# Designing a minibinder against a STAS/SEC14 domain-containing protein

The target is a STAS/SEC14 domain-containing protein from Cytophagales.

Target sequence: MKLCFENAAGRLLEDPLGFMQVNWAMQPRTLADVKALFTQMALSLQQRRWGRILVDQSQMPPFSQEEQRWIAEQWLPAAVQSSGYRYGAVVVSQDVFTRLATAYITTHVQGLPLTYRSFETETEARAWLTKQPV

Starting binder sequence: NNPNGKLTPAERAQVQYQLALFQEILALLQQKLAAASPGEKKNRARLEALIRVAKKFIAERQELLRQ

Computed backbone of the complex, before any changes:
Amino acid sequence: MKLCFENAAGRLLEDPLGFMQVNWAMQPRTLADVKALFTQMALSLQQRRWGRILVDQSQMPPFSQEEQRWIAEQWLPAAVQSSGYRYGAVVVSQDVFTRLATAYITTHVQGLPLTYRSFETETEARAWLTKQPV
Amino acid sequence: NNPNGKLTPAERAQVQYQLALFQEILALLQQKLAAASPGEKKNRARLEALIRVAKKFIAERQELLRQ
């Protein structure tokens, strides 16, 4: 995999199989870090004309309310409508607060052509994601 | 494509998956609340608020599946 972007929020990589992988970090981060990482995800999808993201949240602390609102209301609709985001595979955190914050964001996908699924392991997430249409 | 304005098969599968996800989250939140001591007032209030959110999302998905 090729590292494309990194900040305090995490790492964004290109996978040879034609999808982006984001590995969320455990460490503290700012709202600006979160926005920058999401912005780079969408930009990379658009530039590569890719539609699939593998999201590793296994170590990630919960999104704050402010982060949840921005992701759900601004980033997600734009990524689907303008950057070609279609399939998301999420490796879940063991923390229920993190799971709920992420699940809240997905309530905003109703009516968008986006499919997402959650998995306990990266192996399962990758197996599912690679079977989705390119 | 649904002639009655119902969910497509793919949309229904996504809603069914979301329902199962929120039901699992609700069970975990309820376990945490049951394990929290009475003196943890802020933690208990946070858990109770999140349980209400999870229940709302479950009800919304159940309603979508009735259509």
């Amino acid at each position: 995999m090729k590292l494309c972007f990194e900040n305090a929020a995490g790492r964004l990589l290109e996978d040879p199989l034609g999808f982006m992988q984001v590995n969320w970090a455990m460490q503290p981060r700012t709202l600006a870090d979160v926005k920058a990482l999401f912005t780079q995800m969408a930009l990379s999808l658009q530039q590569r004309r890719w539609g699939r993201i593998l999201v590793d949240q296994s170590q990630m602390p919960p999104f704050s309310q402010e982060e949840q609102r921005w992701i759900a209301e601004q980033w997600l609709p734009a990524a689907v409508q303008s950057s070609g985001y279609r399939y998301g595979a999420v490796v879940v955190s063991q923390d229920v607060f993190t799971r709920l914050a992420t699940a809240y964001i997905t309530t905003h996908v109703q009516g968008l052509p986006l499919t997402y699924r959650s998995f306990e392991t990266e192996t399962e997430a990758r197996a599912w994601l690679t079977k989705q249409p390119v | 494509n649904n002639p009655n304005g119902k969910l497509t098969p793919a949309e229904r599968a996504q809603v069914q998956y979301q329902l199962a996800l929120f039901q699992e989250i609700l069970a975990l939140l309820q376990q945490k609340l049951a394990a929290a001591s009475p003196g943890e007032k802020k933690n208990r209030a946070r858990l109770e608020a999140l349980i209400r959110v999870a229940k709302k999302f479950i009800a919304e998905r159940q309603e979508l599946l009735r259509q």

All structures and binding outcomes here come from computation rather than measurement.

## Around target Val96 and Phe97

Trial 1 makes the mutation L50A in the binder's second helix, and the variant far outperforms the starting design in silico. With Leu50, the binder has no reliably predicted position on the target; with Ala50, it settles into place, the new methyl group resting against target Phe97. Leucine is probably too bulky to let the helix approach this ring. The variant becomes the reference, the best design so far, from which trials are made and against which they are judged.

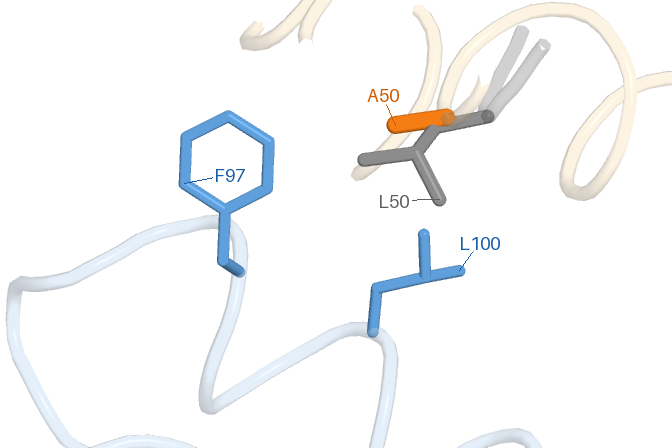
L50A is shown beside target Phe97 and Leu100, with the old side chain in gray, the new one in orange and target residues in blue. These views use one predicted model apiece and draw its polar contacts as dashes; the text counts only contacts that most of the models share.

Trial 2 places L29W in the first helix, where it is expected to hurt greatly. Binder Leu29 makes a hydrophobic contact with target Val96, whereas the tryptophan variant cannot be placed with any certainty. The large indole may not fit a space that suits leucine, so Leu29 stays.

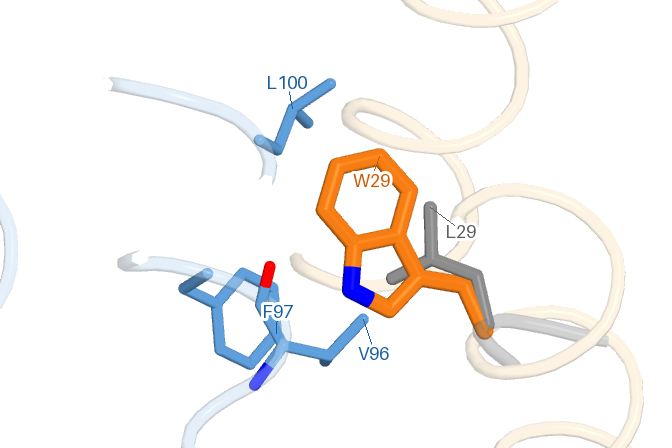
L29W is overlaid on the reference pose, near target Val96, Phe97 and Leu100.

## Along the target helix to the Gln110 loop

In trial 3, the first-helix mutation V15N is expected to make little difference. The binder's valine only grazes target Gln110, while asparagine forms a hydrogen bond to it. Such a bond may merely replace those that both amides would make with water. The reference keeps Val15.

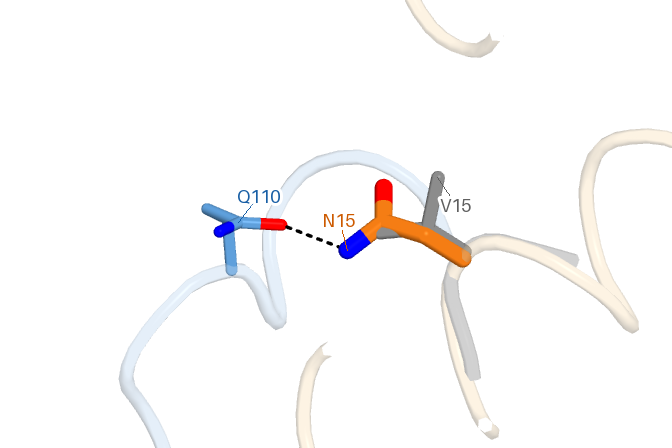
V15N is shown with target Gln110.

Trial 4 combines F22E and L29F in the first helix and severely underperforms in silico. In the reference, binder Phe22 covers target Leu100, Ala103 and Thr107, and binder Leu29 meets target Val96. The variant has no dependable binding mode. Burying a charge at position 22 and crowding position 29 are both plausible causes, but this trial cannot separate them. Neither mutation is kept.

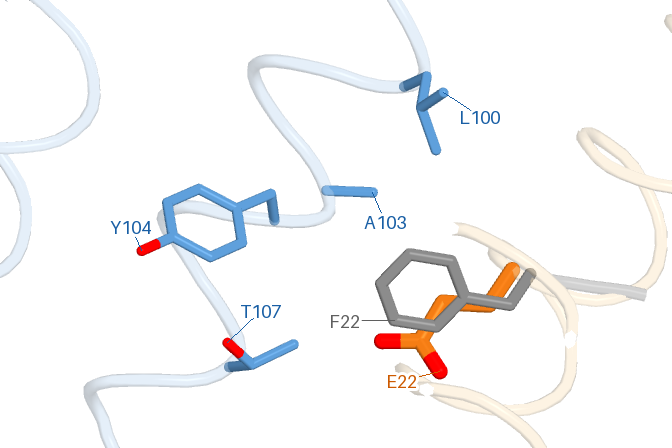
F22E is overlaid on the reference pose, facing target Leu100, Ala103, Tyr104 and Thr107.

## The binder's N-terminus and the flanks of the interface

N2P, in the binder's N-terminal loop, leaves predicted performance about level in trial 5. Neither asparagine nor proline makes a lasting contact with the target, which probably explains the indifference. The reference is unchanged.

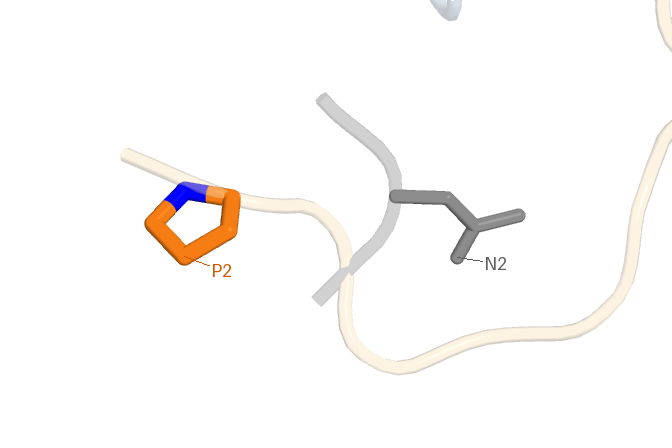
N2P is shown with the old binder laid onto the new pose and no target residue close enough to draw.

Trial 6 reverses a charge in the second helix with R46E, which is expected to hurt. Both side chains lie against target Phe97, so the contacts alone do not explain the decline. Arginine's positive guanidinium group may suit an aromatic face better than a carboxylate does. The binder retains Arg46.

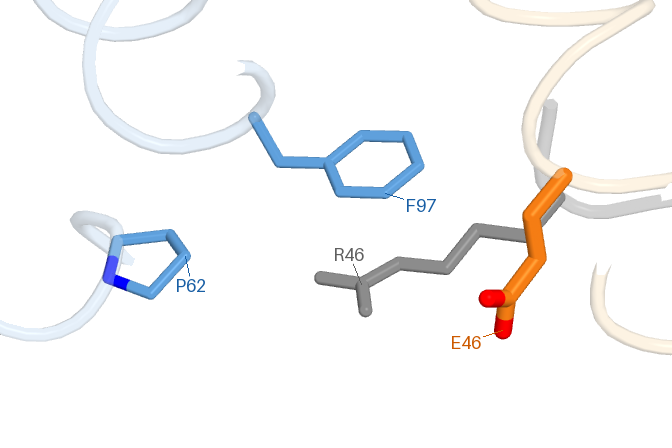
R46E is shown with target Pro62 and Phe97.

Trial 7 removes a charge from the first helix with E11Q and roughly matches the reference in silico. Binder Glu11 brushes target Gln110 and Gly111, and glutamine brushes only the glycine. These marginal contacts appear to contribute little, and the mutation is dropped.

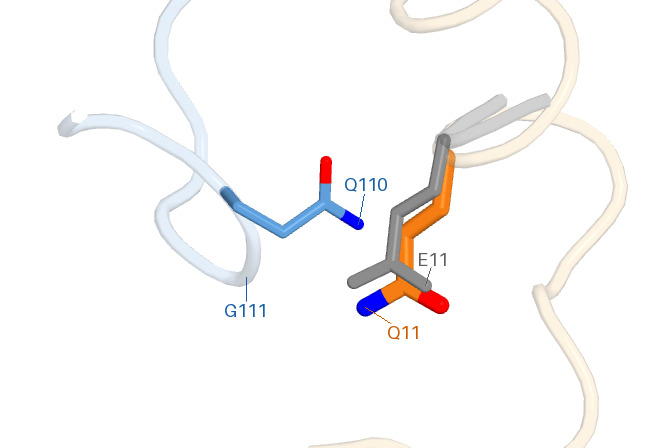
E11Q is shown near target Gln110 and Gly111.

Trial 8 pairs K32I in the first helix with R61L in the second; together they are expected to hurt substantially. Isoleucine preserves the lysine's contact with target Val96, but leucine loses the arginine's contact with target Thr107. The shorter reach at position 61 is a reasonable suspect, although the pair also removes two positive charges and neither mutation is tested alone. Both are discarded.

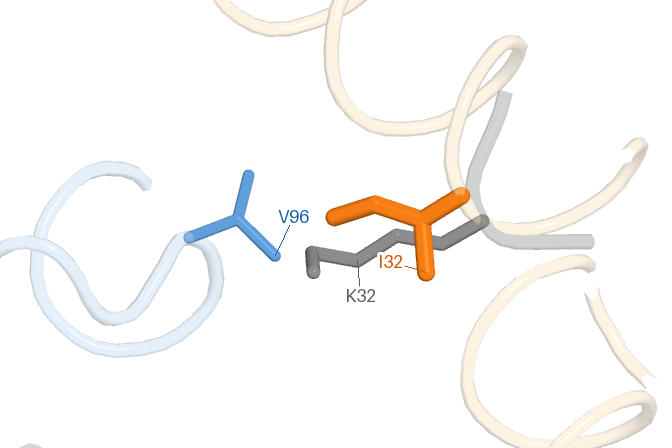
K32I is shown beside target Val96.

In trial 9, L7T in the N-terminal loop is predicted to be neutral. Leucine and threonine alike only skim target Gln110, suggesting that a large hydrophobic side chain earns little here. The binder keeps Leu7.

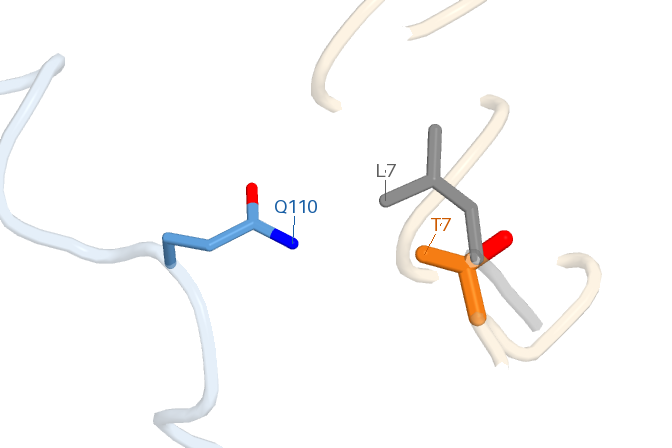
L7T is shown near target Gln110.

## The target's helical face and neighboring strand

Trial 10 alters the second helix with A54F and R61T, and the variant underperforms in silico by a wide margin. Binder Ala54 lies just within reach of target Leu100, and binder Arg61 rests on target Thr107; after mutation, no well-defined complex is predicted. A phenyl ring at position 54 could wedge the helices apart, and replacing Arg61 again accompanies a large decline. The blame cannot be divided, and neither mutation goes forward.

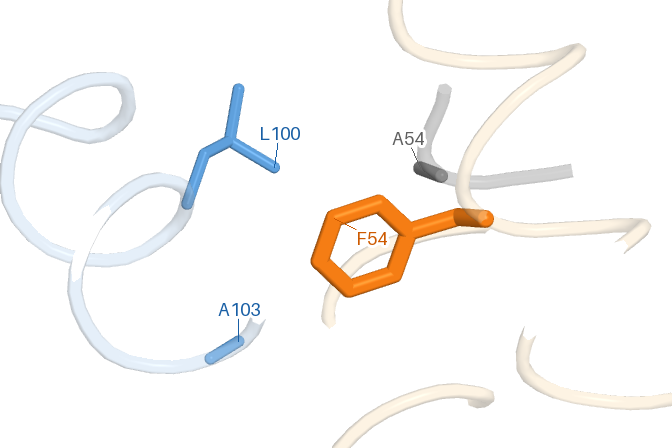
A54F is shown with target Leu100 and Ala103.

Trial 11 returns to the first helix with E11A, which is expected neither to help nor to hurt. Alanine gives up the glutamate's faint contacts with target Gln110 and Gly111. With three residues performing alike, position 11 seems to bear little of the load. The reference stands.

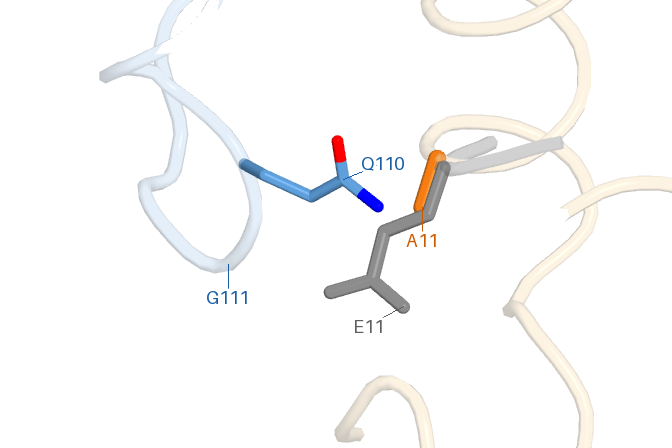
E11A is shown near target Gln110 and Gly111.

Trial 12 joins L7E in the loop to Q14Y in the first helix and performs on a par with the reference in silico. Position 7 loses its slight contact with target Gln110. Binder Gln14 lightly touches target Val109, Thr115 and Tyr116, whereas tyrosine presses against that valine and hydrogen-bonds to the backbone of target Tyr116. The closer contacts bring no net predicted gain, and the pair is set aside.

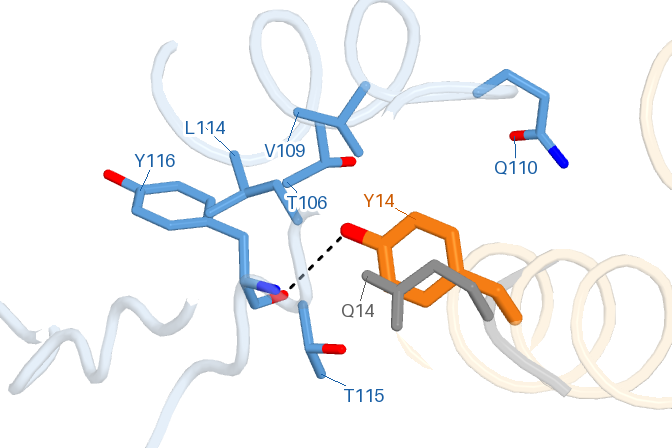
Q14Y is shown among target residues including Val109, Thr115 and Tyr116.

In trial 13, F22T in the first helix is expected to hurt severely. Where phenylalanine spans target Leu100, Ala103 and Thr107, threonine scarcely reaches the alanine. Binder Leu21 also loses contact with target Ala103, while binder Phe57 gains one with target Leu100. This single mutation isolates position 22 and suggests that it needs a large nonpolar surface, which the glutamate of trial 4 also lacks. Phe22 remains in the binder.

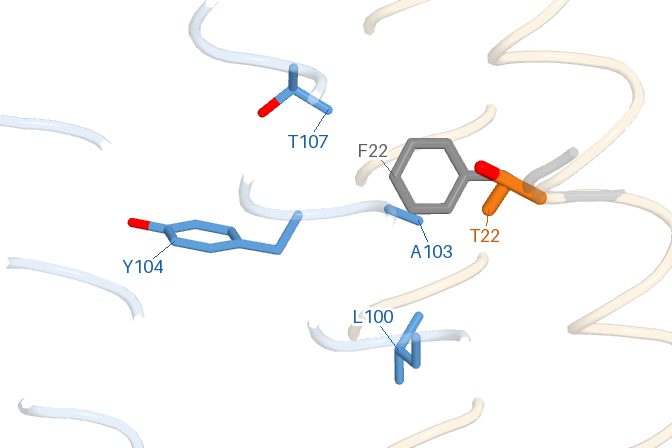
F22T is shown facing target Leu100, Ala103, Tyr104 and Thr107.

## Between target Val96 and Ser118

Trial 14 introduces L21E and L28E into the first helix, and the pair outperforms the reference in silico. Position 21 exchanges a nonpolar contact with target Ala103 for hydrogen bonds to target Tyr116 and Ser118. Binder Glu28 maintains the leucine's contact with target Val96 and adds a salt bridge to target Arg99. Nearby, binder Phe57 gains contacts with target Leu100 and Ala103, while binder Phe22 loses its contact with that leucine.

Carboxylates plausibly suit this border of hydroxyl groups and positive charge better than leucines do, although neither mutation can be credited alone. Both join L50A in the new reference.

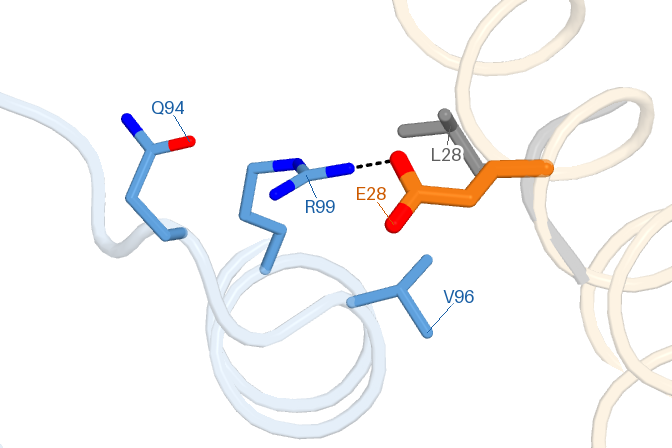
L28E is shown with target Gln94, Val96 and Arg99.

Trial 15 makes L29D in the same helix and greatly underperforms in silico. Binder Leu29 sits against target Val96, but with aspartate the predicted complex becomes uncertain. A short, charged side chain is a poor partner for valine and also favors helices less. Together with trials 2 and 4, this suggests that position 29 needs both hydrophobicity and moderate size. The mutation is rejected.

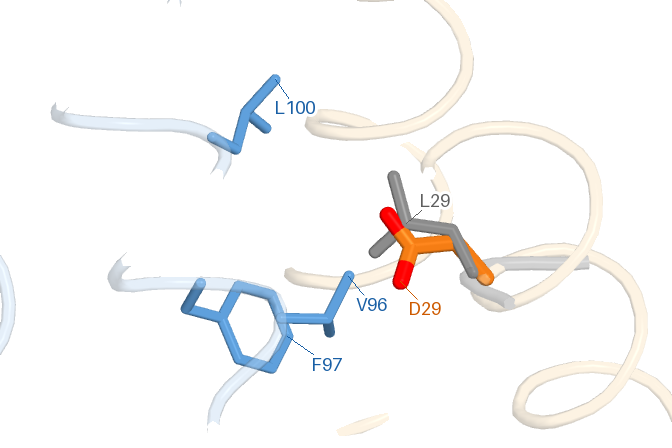
L29D is overlaid on the reference pose, near target Val96, Phe97 and Leu100.

Trial 16 combines A13E in the first helix with A50S in the second, for no appreciable predicted change. Binder Ala13 has no stable target partner, while glutamate forms a salt bridge with target Arg117. Serine replaces the alanine's close fit against target Phe97 with glancing contacts to target Phe97 and Leu100. A gain may offset a loss, or both effects may be small; either reading fits a preference for a small residue at position 50. Neither mutation is adopted.

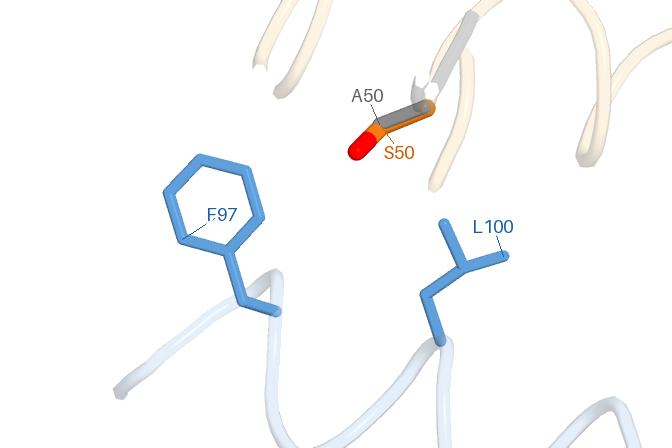
A50S is shown beside target Phe97 and Leu100.

## The interface as a whole

The best design is that of trial 14, which carries L21E, L28E and L50A and far outperforms the starting design in silico.

Final binder sequence: NNPNGKLTPAERAQVQYQLAEFQEILAELQQKLAAASPGEKKNRARLEAAIRVAKKFIAERQELLRQ

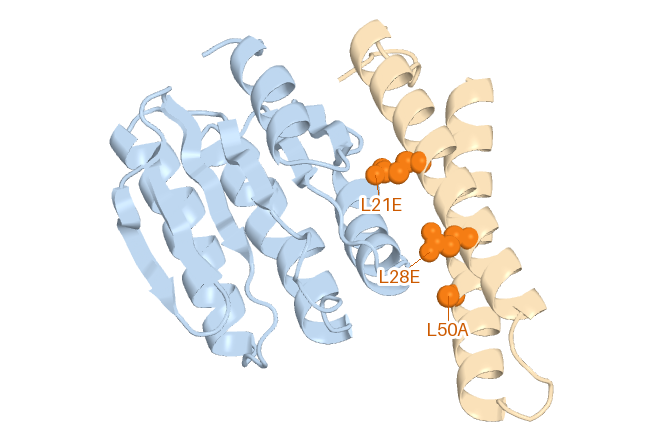
The final complex is shown with the target in pale blue, the binder in pale orange and the side chains changed by L21E, L28E and L50A as orange spheres.

The predictions favor a binder that covers the target helix with well-fitted nonpolar side chains. Binder Phe22 and Phe57 supply aromatic surface over target Ala103 and Thr107, while binder Ile25 and Val53 meet target Leu100. Of these, only Phe22 is tested by mutation. Target Val96 is best served by leucine at binder position 29, and target Phe97 by a small residue at position 50 alongside arginine at 46. Binder Arg61 seems worth retaining against target Thr107, though that evidence comes from paired mutations.

Along the polar border, the predictions favor glutamates at binder positions 21 and 28 together, the first facing target Tyr116 and Ser118 and the second target Arg99. Binder positions 2, 7, 11, 13, 14 and 15 tolerate the mutations tried, even where contacts change. The choices to avoid are bulk at position 50 and possibly 54, a small or charged residue at 22, a large aromatic or an acid at 29, and a negative charge at 46.